Target, the mRNA interferase HigB: MRVISNKALTAFSMVHRDADAPLQAWRKIVETGAFSNYAELKGAFNATDKVGDFYVFDIGGNKYRVISSIHFNRQMLFVRHVFTHKEYDKWKS

Starting nanobody, numbered sequentially along the chain: QVQLQESGGGLVQAGGSLRLSCAVSGITVSSTEMYWYRQAPGKQRELVAIITSDGSTFYADSAKGRFTISRDNTKNTVYLQMDNLKPEDTAVYYCNAPGRIRFYWGQGTQVTVSS

The predicted pose of the binder on its target:
Amino acid sequence: MRVISNKALTAFSMVHRDADAPLQAWRKIVETGAFSNYAELKGAFNATDKVGDFYVFDIGGNKYRVISSIHFNRQMLFVRHVFTHKEYDKWKS
Amino acid sequence: QVQLQESGGGLVQAGGSLRLSCAVSGITVSSTEMYWYRQAPGKQRELVAIITSDGSTFYADSAKGRFTISRDNTKNTVYLQMDNLKPEDTAVYYCNAPGRIRFYWGQGTQVTVSS
């Protein structure tokens, strides 16, 4: 599944340097996988939530969130936001 | 509130061209990905084209080489240039954008390609 884009992950990691390793590990798993639906995705990432039309990944032991648009039929994932837990709570409220 | 309004649809003969426009308010078109979808009668809505915030573009196989997505940031508008149109391109075309927690859709514009 193609992640669009790594730029969003690296830009966040420039500010939150301890996010780089877990975000890159997440990207590698997504890009080497072929998830056909939400159930398969949640099998690999069991803390994943669906919020409205978007998918939310828990990264780095609850420290970070990746908010994404996922097109399963095209095998594309769009990184919408990368947040700290605090930023995510504020965004969600 | 995100609002999307499509225009530029109509009747065109096969081999012709149309340019669709999507006027956007409530978000900046360069701050997120923007989409064109289409839905033919009796068919599921299908993705046609994507433009990302950095200007990268992606196309469905059916659109590749014939359609071009673009944007004008000063007008906050997204375009779909459709060339070499075929009868199978007949559909309602929708602009689509992500808001905070859901996607927003325009009302659609009809494109009809006669043989």
């Amino acid at each position: 599944m193609r992640v669009i884009s790594n730029k969003a992950l690296t830009a966040f990691s420039m500010v939150h340097r301890d996010a780089d390793a877990p975000l890159q590990a997440w990207r590698k798993i997504v890009e080497t996988g072929a998830f056909s639906n939400y159930a398969e995705l949640k099998g690999a990432f069991n803390a994943t939530d669906k919020v409205g039309d978007f998918y939310v990944f828990d990264i780095g032991g609850n420290k970070y969130r990746v908010i994404s648009s996922i097109h399963f039929n095209r095998q594309m994932l769009f990184v919408r936001h990368v947040f700290t837990h605090k930023e995510y709570d504020k965004w969600k409220s | 509130q995100v609002q999307l309004q499509e225009s530029g649809g109509g009747l065109v003969q096969a081999g012709g061209s149309l340019r669709l426009s999507c006027a956007v308010s409530g978000i900046t078109v360069s701050s997120t990905e923007m989409y064109w979808y289409r839905q033919a009668p009796g068919k599921q809505r299908e993705l046609v084209a994507i433009i990302t915030s950095d200007g990268s573009t992606f196309y469905a196989d059916s659109a590749k080489g014939r359609f071009t997505i673009s944007r004008d940031n000063t007008k906050n508008t997204v375009y779909l240039q459709m060339d070499n149109l075929k009868p199978e391109d007949t559909a309602v075309y929708y602009c689509n954008a992500p808001g905070r927690i859901r996607f927003y859709w325009g009302q659609g514009t009809q494109v009809t390609v006669s043989s």

Nothing here is measured in a lab: the structures are predicted, and each effect is judged from a computed interface score.

## Candidate 1

Q: What happens with E33→F in the binder's CDR1?

A: Predicted affinity falls. In the starting design, E33 hydrogen-bonds to target S69 and forms a salt bridge with target R80. Phenylalanine can do neither, and the candidate cannot be placed reliably on the target. This partly polar spot probably suits a carboxylate better than a bulky, uncharged ring. The starting design remains the parent.

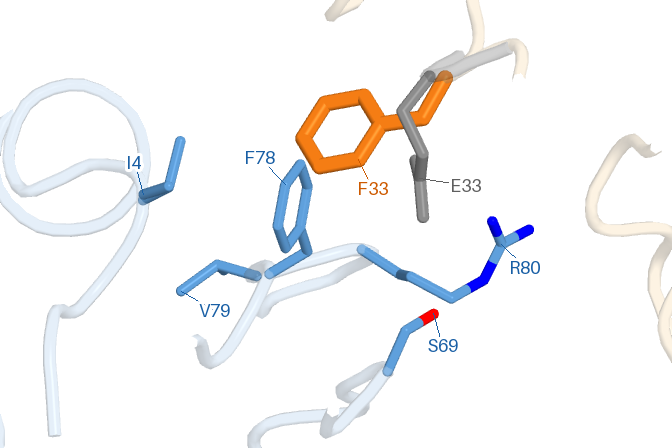
E33→F laid onto the parent's pose near target S69, F78 and R80, with the old side chain gray, the new one orange and target residues blue. These views use one predicted model apiece and draw its polar contacts as dashes; the text counts only contacts that most of the models share.

## Candidate 2

Q: How do Y35→N, F58→M and G99→K fare together, one in each CDR?

A: The candidate is inferior by the score and is dropped. The parent's Y35 rests against target H71 and hydrogen-bonds to it, F58 lies on target R2 and I4, and G99's backbone bonds to target R80. Losing two rings and crowding the loop could each hurt, but the new pose is too uncertain to tell.

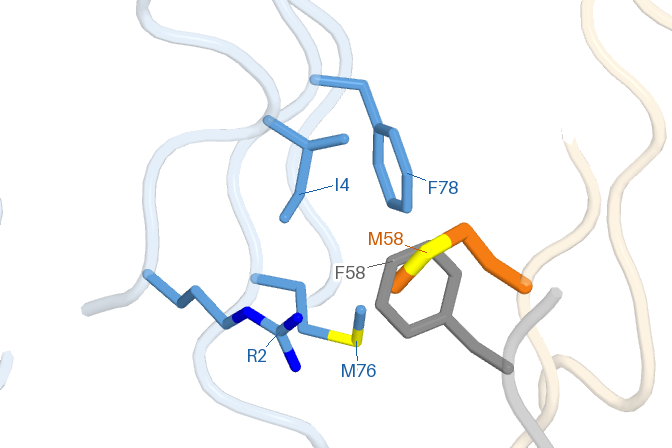
F58→M beside target R2, I4, M76 and F78.

## Candidate 3

Q: What does one added hydroxyl, F103→Y in CDR3, do?

A: The modelled interface improves. Tyrosine keeps phenylalanine's packing against target D53 and F54 and its backbone hydrogen bond to D53, while adding a hydrogen bond to target S69. Binder T32 loses its bond to target R80, but a ring with a polar tip seems worth that cost. This candidate becomes the parent.

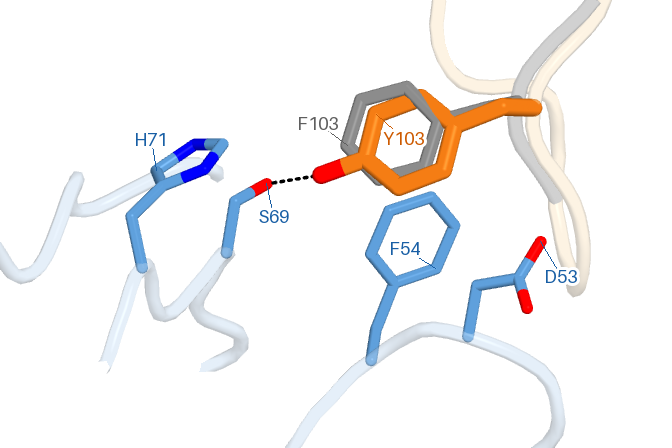
F103→Y among target D53, F54, S69 and H71.

## Candidate 4

Q: What follows from T52→S in CDR2 with I101→V and Y103→R in CDR3?

A: Predicted affinity falls sharply, so the parent stays. Its T52 touches target F78, I101 pairs backbone to backbone with target D53, and Y103 covers D53 and F54. No dependable pose emerges for the candidate. Two changes only trim a carbon, so replacing the ring with a flexible, charged arginine is the likeliest cause, though it is not tested alone.

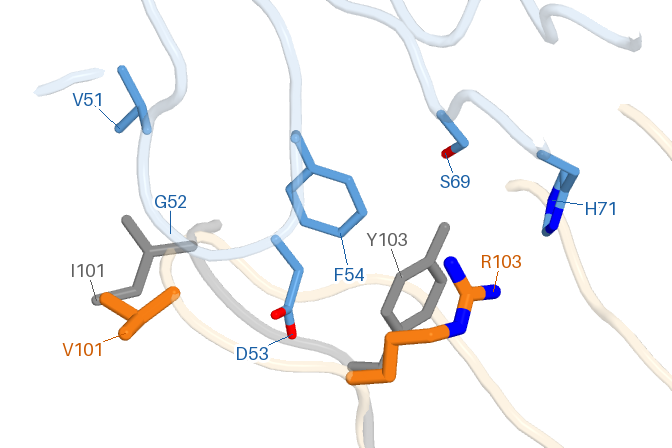
Y103→R and I101→V laid onto the parent's pose near target V51, D53, F54 and S69.

## Candidate 5

Q: How does CDR3 respond to P98→L, R100→K and Y103→T?

A: The changes are predicted to destabilize the complex greatly and are discarded. In the parent, P98 sits against target F54 and R80, while R100 lies along target W91 and K92 and bonds to the backbone of K92 and S93. Lysine keeps the charge but offers fewer hydrogen-bond donors, and both of the binder's rings beside target F54 disappear. Any of these might explain the unsettled pose.

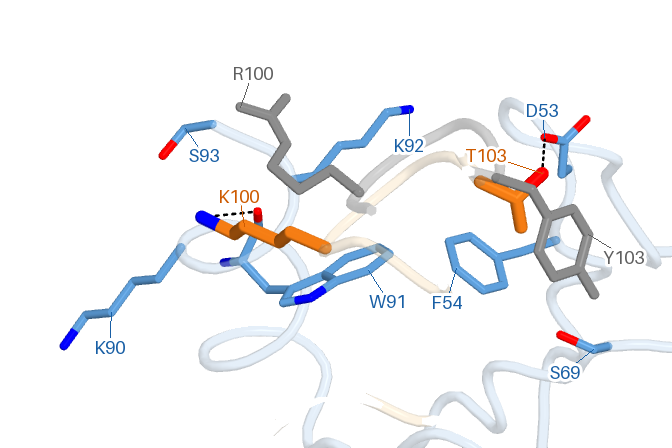
R100→K and Y103→T with target D53, F54, W91, K92 and S93.

## Candidate 6

Q: What comes of T32→E and E33→W in CDR1, plus G99→M in CDR3?

A: The modelled interface deteriorates badly, and the parent is kept. Its T32 only grazes target R80, but E33 bonds to target S69 and G99's backbone to R80. The candidate has no convincing placement. As in candidate 1, an aromatic ring may fit poorly at 33, and a glutamate next door does not rescue the combination.

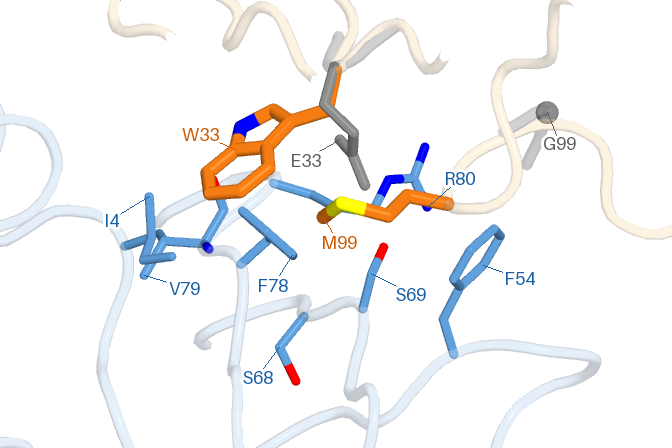
E33→W and G99→M laid onto the parent's pose near target F54, S69, F78 and R80.

## Candidate 7

Q: What is the effect of S31→I and T32→V in CDR1 with I101→K in CDR3?

A: Predicted affinity rises. K101 keeps the backbone pairing with target D53 and also reaches target W91 and K92, packing against them and bonding to their backbone, as suits a long chain ending in an amine. I31 has no lasting contact, and V32 just brushes target R80.

Elsewhere, binder R100 gains bonds to target K90 and W91, and I50 meets target M76, while the bonds from E33 to target S69 and G99 to target R80 vanish. Lysine is a plausible contributor, but its effect is not isolated. All three changes enter the parent.

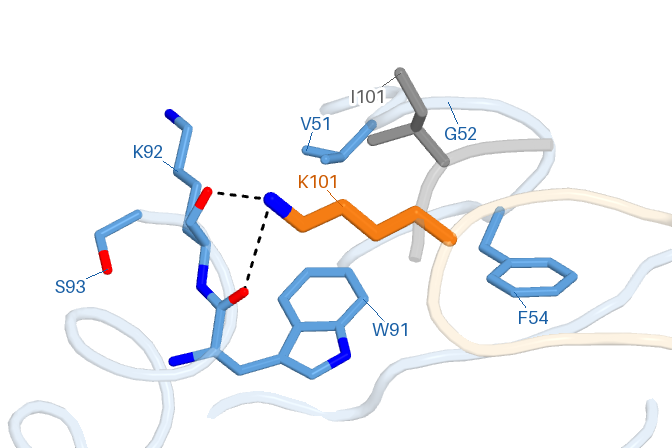
I101→K near target V51, W91, K92 and S93.

## Candidate 8

Q: Where do T52→S in CDR2 and P98→V and R102→Q in CDR3 lead?

A: This candidate is far inferior by the score and is set aside. The parent's T52 contacts target F78, P98 nestles against target F54 and R80, and R102 only skims target D53 and F54. The new pose is unreliable. Losing proline's rigidity or arginine's charge could unsettle CDR3, but the effects cannot be separated.

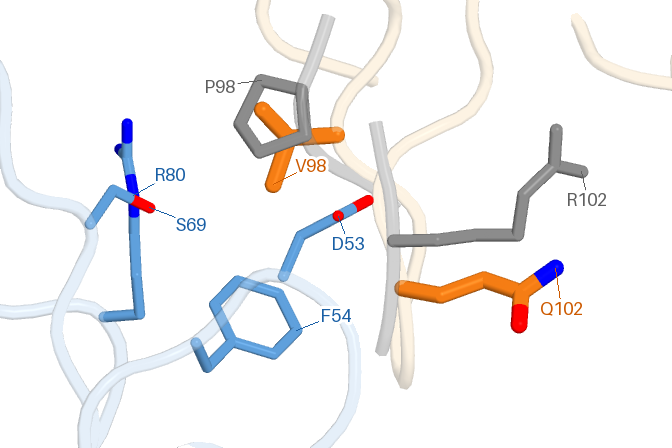
P98→V and R102→Q near target D53, F54, S69 and R80.

## Candidate 9

Q: What if Y35→F, T52→E and Y103→P are combined across the CDRs?

A: Predicted affinity falls steeply, leaving the parent in place. F35 lacks the hydroxyl for bonding to target H71, and E52 brings charge to a position beside hydrophobic target F78. Proline at 103 has neither an aromatic ring nor a backbone NH, threatening the contacts with target D53 and F54. These are only possible reasons, since no trustworthy pose is found.

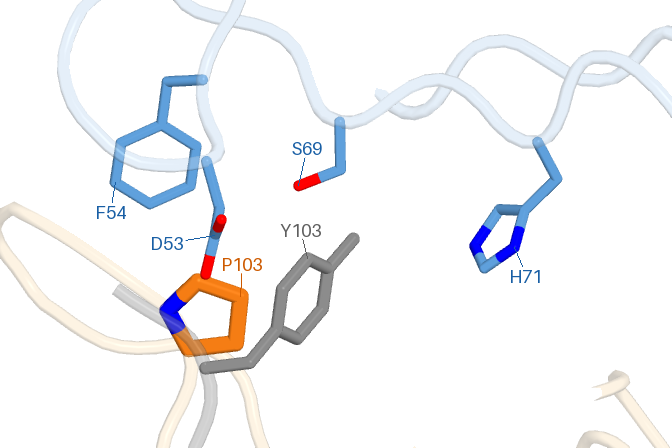
Y103→P with target D53, F54, S69 and H71.

## Candidate 10

Q: How do T52→S and D54→E in CDR2 do alongside K101→I in CDR3?

A: Together they are predicted to stabilize the complex. Binder D54 has no lasting contact, whereas the longer E54 hydrogen-bonds to target S5 and lies against target K7, whose positive charge should suit it. S52 still touches target F78. I101 keeps the backbone pairing with target D53 but gives up lysine's contacts with target W91 and K92.

Binder E33 and G99 regain their bonds to target S69 and R80, respectively, and F58 reaches target F78. E33 loses its salt bridge with R80, and R100 its recently added bonds. The extra reach at 54 may drive the gain, although three changes share it. This is the new parent.

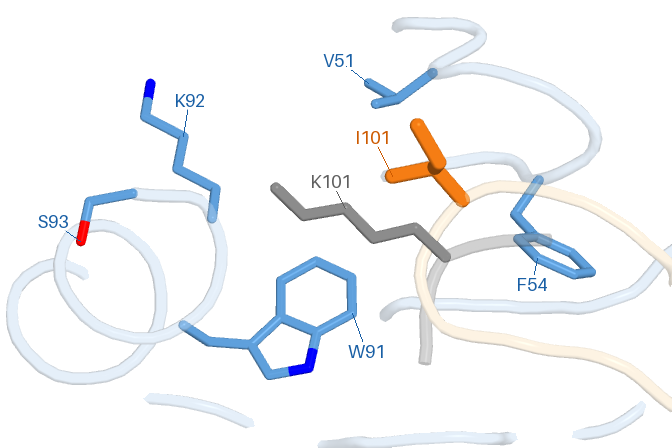
K101→I near target V51, F54, W91 and K92.

## Candidate 11

Q: What does R102→N in CDR3 do alone?

A: The modelled interface deteriorates markedly, so arginine stays. Both side chains make only glancing contact with target D53 and F54, with asparagine also grazing target G52. Binder I101 even gains packing on target W91, and Y103 recovers a bond to target S69 that the parent no longer shows. The contacts do not explain this result; arginine may attract target D53 from a distance or support the loop's shape.

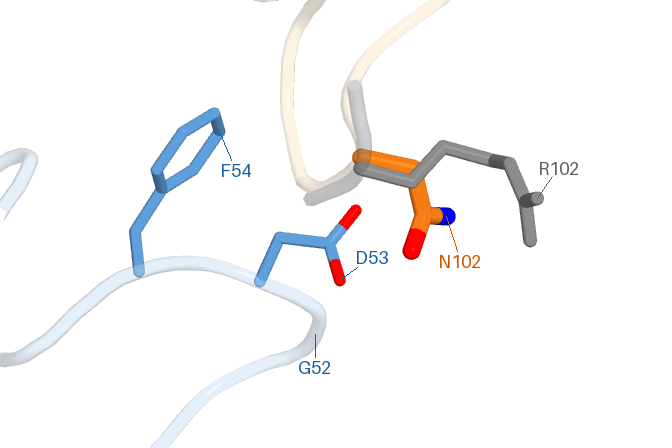
R102→N beside target G52, D53 and F54.

## Candidate 12

Q: What results from I50→F in CDR2 with P98→I and Y103→I in CDR3?

A: The candidate scores as much inferior and is not kept. The parent's I50 fits against target M76 and F78, while P98 and Y103 both contact target F54. All three replacements are hydrophobic, yet no clear pose forms, which suggests that these sites need particular shapes as well as nonpolar surface.

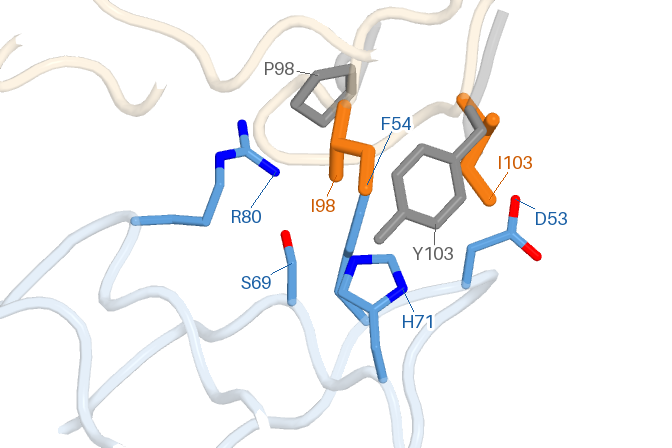
Y103→I and P98→I laid onto the parent's pose near target D53, F54 and R80.

## Candidate 13

Q: How does the binder fare with Y35→G, F58→Y and G99→F, one per CDR?

A: Predicted affinity falls a long way, and the parent stands. G35 has no side chain to hold target H71, and F99 loses the backbone bond to target R80 without making a lasting contact. Y58 still covers target R2, I4 and F78, but not M76.

Binder L47, I50 and R100 also lose their packing on target R74, M76 and W91, respectively. New contacts from I101 to target V51, G52 and W91 do not compensate. The losses at 35 and 99 look the most costly.

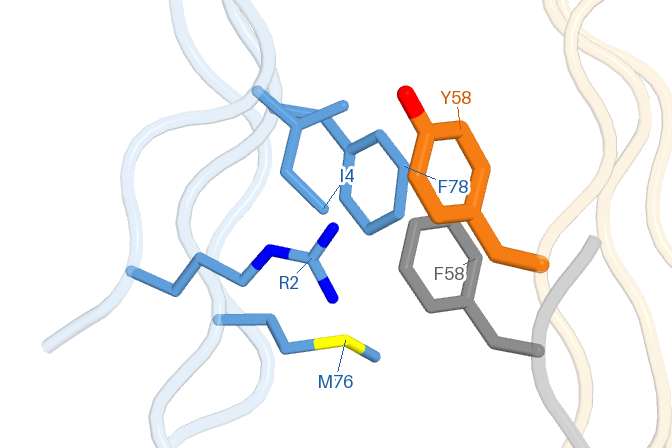
F58→Y beside target R2, I4, M76 and F78.

## Candidate 14

Q: What about E54→Y in CDR2 with G99→A and Y103→W in CDR3?

A: The combination is predicted to destabilize the complex and is dropped. Binder Y54 lies against target K7 and A8 but loses the bond to target S5. A99 loses the backbone bond to target R80, though R100 picks one up, and I50 leaves target M76. W103 keeps tyrosine's contacts and spreads onto target S69 and H71. The larger ring appears to fit, so the cost may lie at 54 or 99.

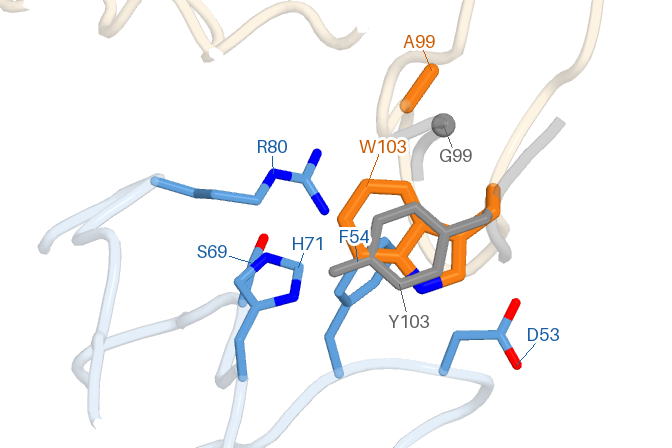
Y103→W and G99→A with target D53, F54, S69, H71 and R80.

## Candidate 15

Q: What happens when CDR3 takes P98→Q, I101→D and Y103→L?

A: The modelled interface deteriorates severely, so none carries forward. The parent's P98 and Y103 both press on target F54, and I101 pairs with the backbone of target D53. Aspartate at 101 could be repelled by D53, while the other changes remove both rings. With the pose in doubt, these remain inferences.

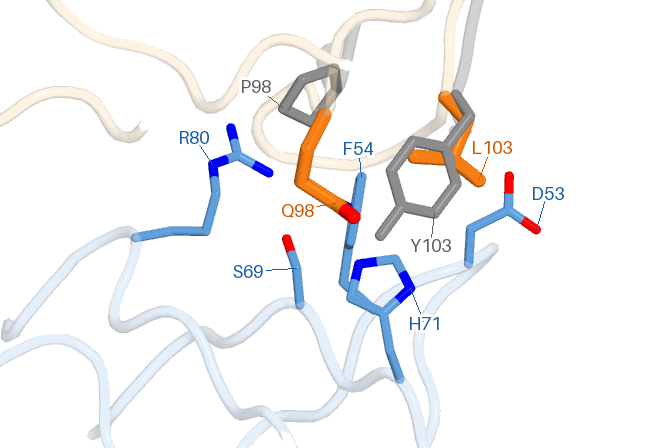
Y103→L and P98→Q laid onto the parent's pose near target D53, F54 and R80.

## Candidate 16

Q: How do E33→T, Y59→R and R100→Y, spread over the three CDRs, compare with the parent?

A: They are far inferior by the score and are discarded. The parent's E33 bonds to target S69 and contacts F78, Y59 grazes target R74, and R100 lies on target W91 while bonding to the backbone of W91 and S93. Threonine may be too short, R59 may repel target R74, and tyrosine cannot reproduce arginine's bonding. The uncertain pose leaves the cause open.

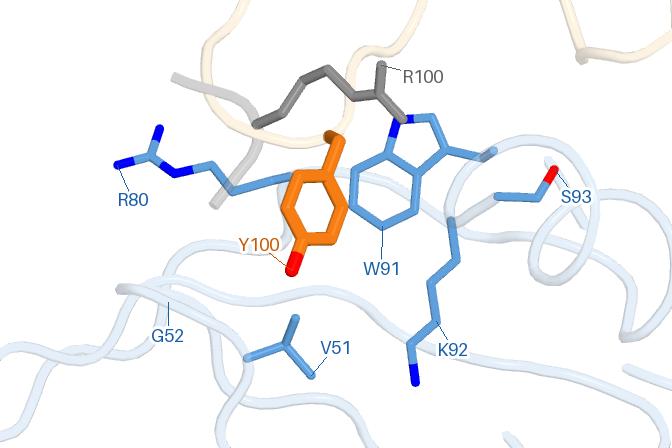
R100→Y near target R80, W91, K92 and S93.

## Candidate 17

Q: What does I50→W in CDR2 do together with P98→Q and Y103→L in CDR3?

A: Predicted affinity falls heavily, and the parent is unchanged. Tryptophan may crowd target M76 and F78, where I50 fits, but no reliable pose is available to check. The two CDR3 changes recur from candidate 15 with a similar result, casting suspicion on the loss of both rings beside target F54.

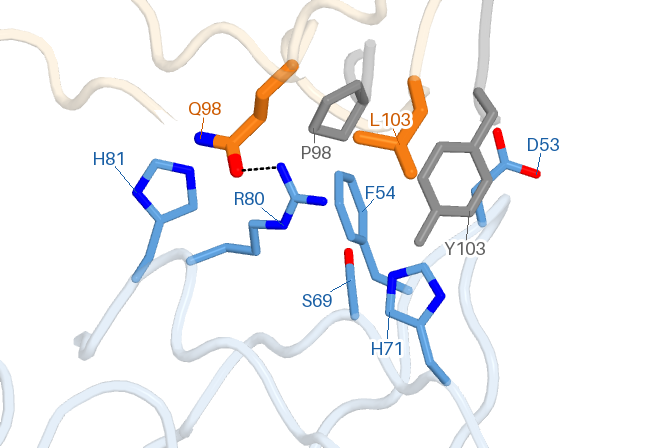
P98→Q and Y103→L near target D53, F54 and R80.

## Candidate 18

Q: What is the outcome of G99→D in CDR3 by itself?

A: The modelled interface deteriorates, so glycine stays. Aspartate might seem a natural partner for target R80, but it only brushes that residue, and the backbone hydrogen bond is lost. Binder I50 also leaves target M76, while I101 gains contact with target V51. Glycine's small size or backbone freedom probably lets the loop approach R80, consistent with every replacement tried here.

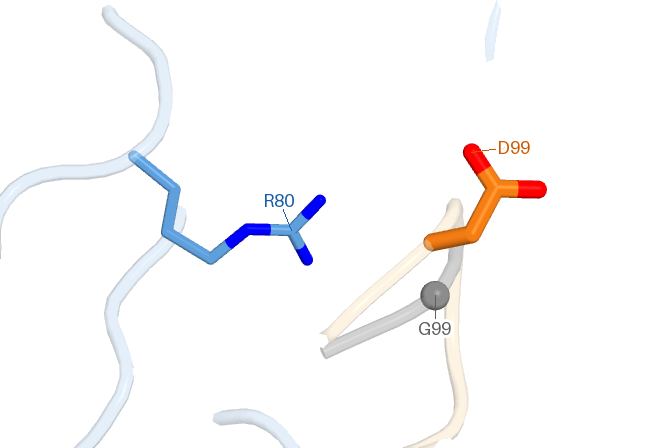
G99→D beside target R80.

## What the target favors

The best design is candidate 10, which carries S31→I, T32→V, T52→S, D54→E and F103→Y. It is far superior to the start by the score, and its interface is predicted with confidence.

Final sequence: QVQLQESGGGLVQAGGSLRLSCAVSGITVSIVEMYWYRQAPGKQRELVAIISSEGSTFYADSAKGRFTISRDNTKNTVYLQMDNLKPEDTAVYYCNAPGRIRYYWGQGTQVTVSS

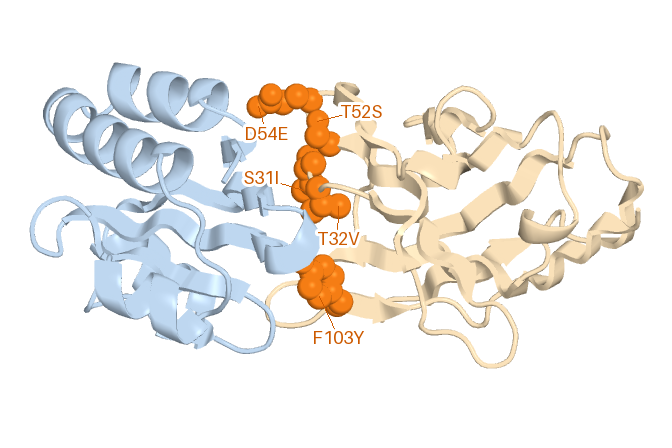
The final complex, with the target pale blue, the binder pale orange and side chains that differ from the start as orange spheres.

In CDR3, the predictions favor P98 and an aromatic ring at 103 against target F54, with tyrosine preferred over phenylalanine. They favor glycine at 99 for its backbone bond to target R80, R100 along target W91, and R102 despite its sparse contacts. Position 101 pairs with target D53 through its backbone and accommodates isoleucine or lysine.

Elsewhere, they favor E33 and Y35 as hydrogen-bond partners for target S69 and H71. Hydrophobic I50 and F58 cover target M76 and F78, with F58 extending to R2 and I4. The small S52 also touches target F78, framework L47 rests on target R74, and E54 reaches target S5 and K7.

The clearest changes to avoid, each tested alone, are E33→F, G99→D and R102→N. The predictions also disfavor replacing P98, Y35 or R100, enlarging I50 and removing the aromatic ring at 103, though that evidence comes only from combined changes.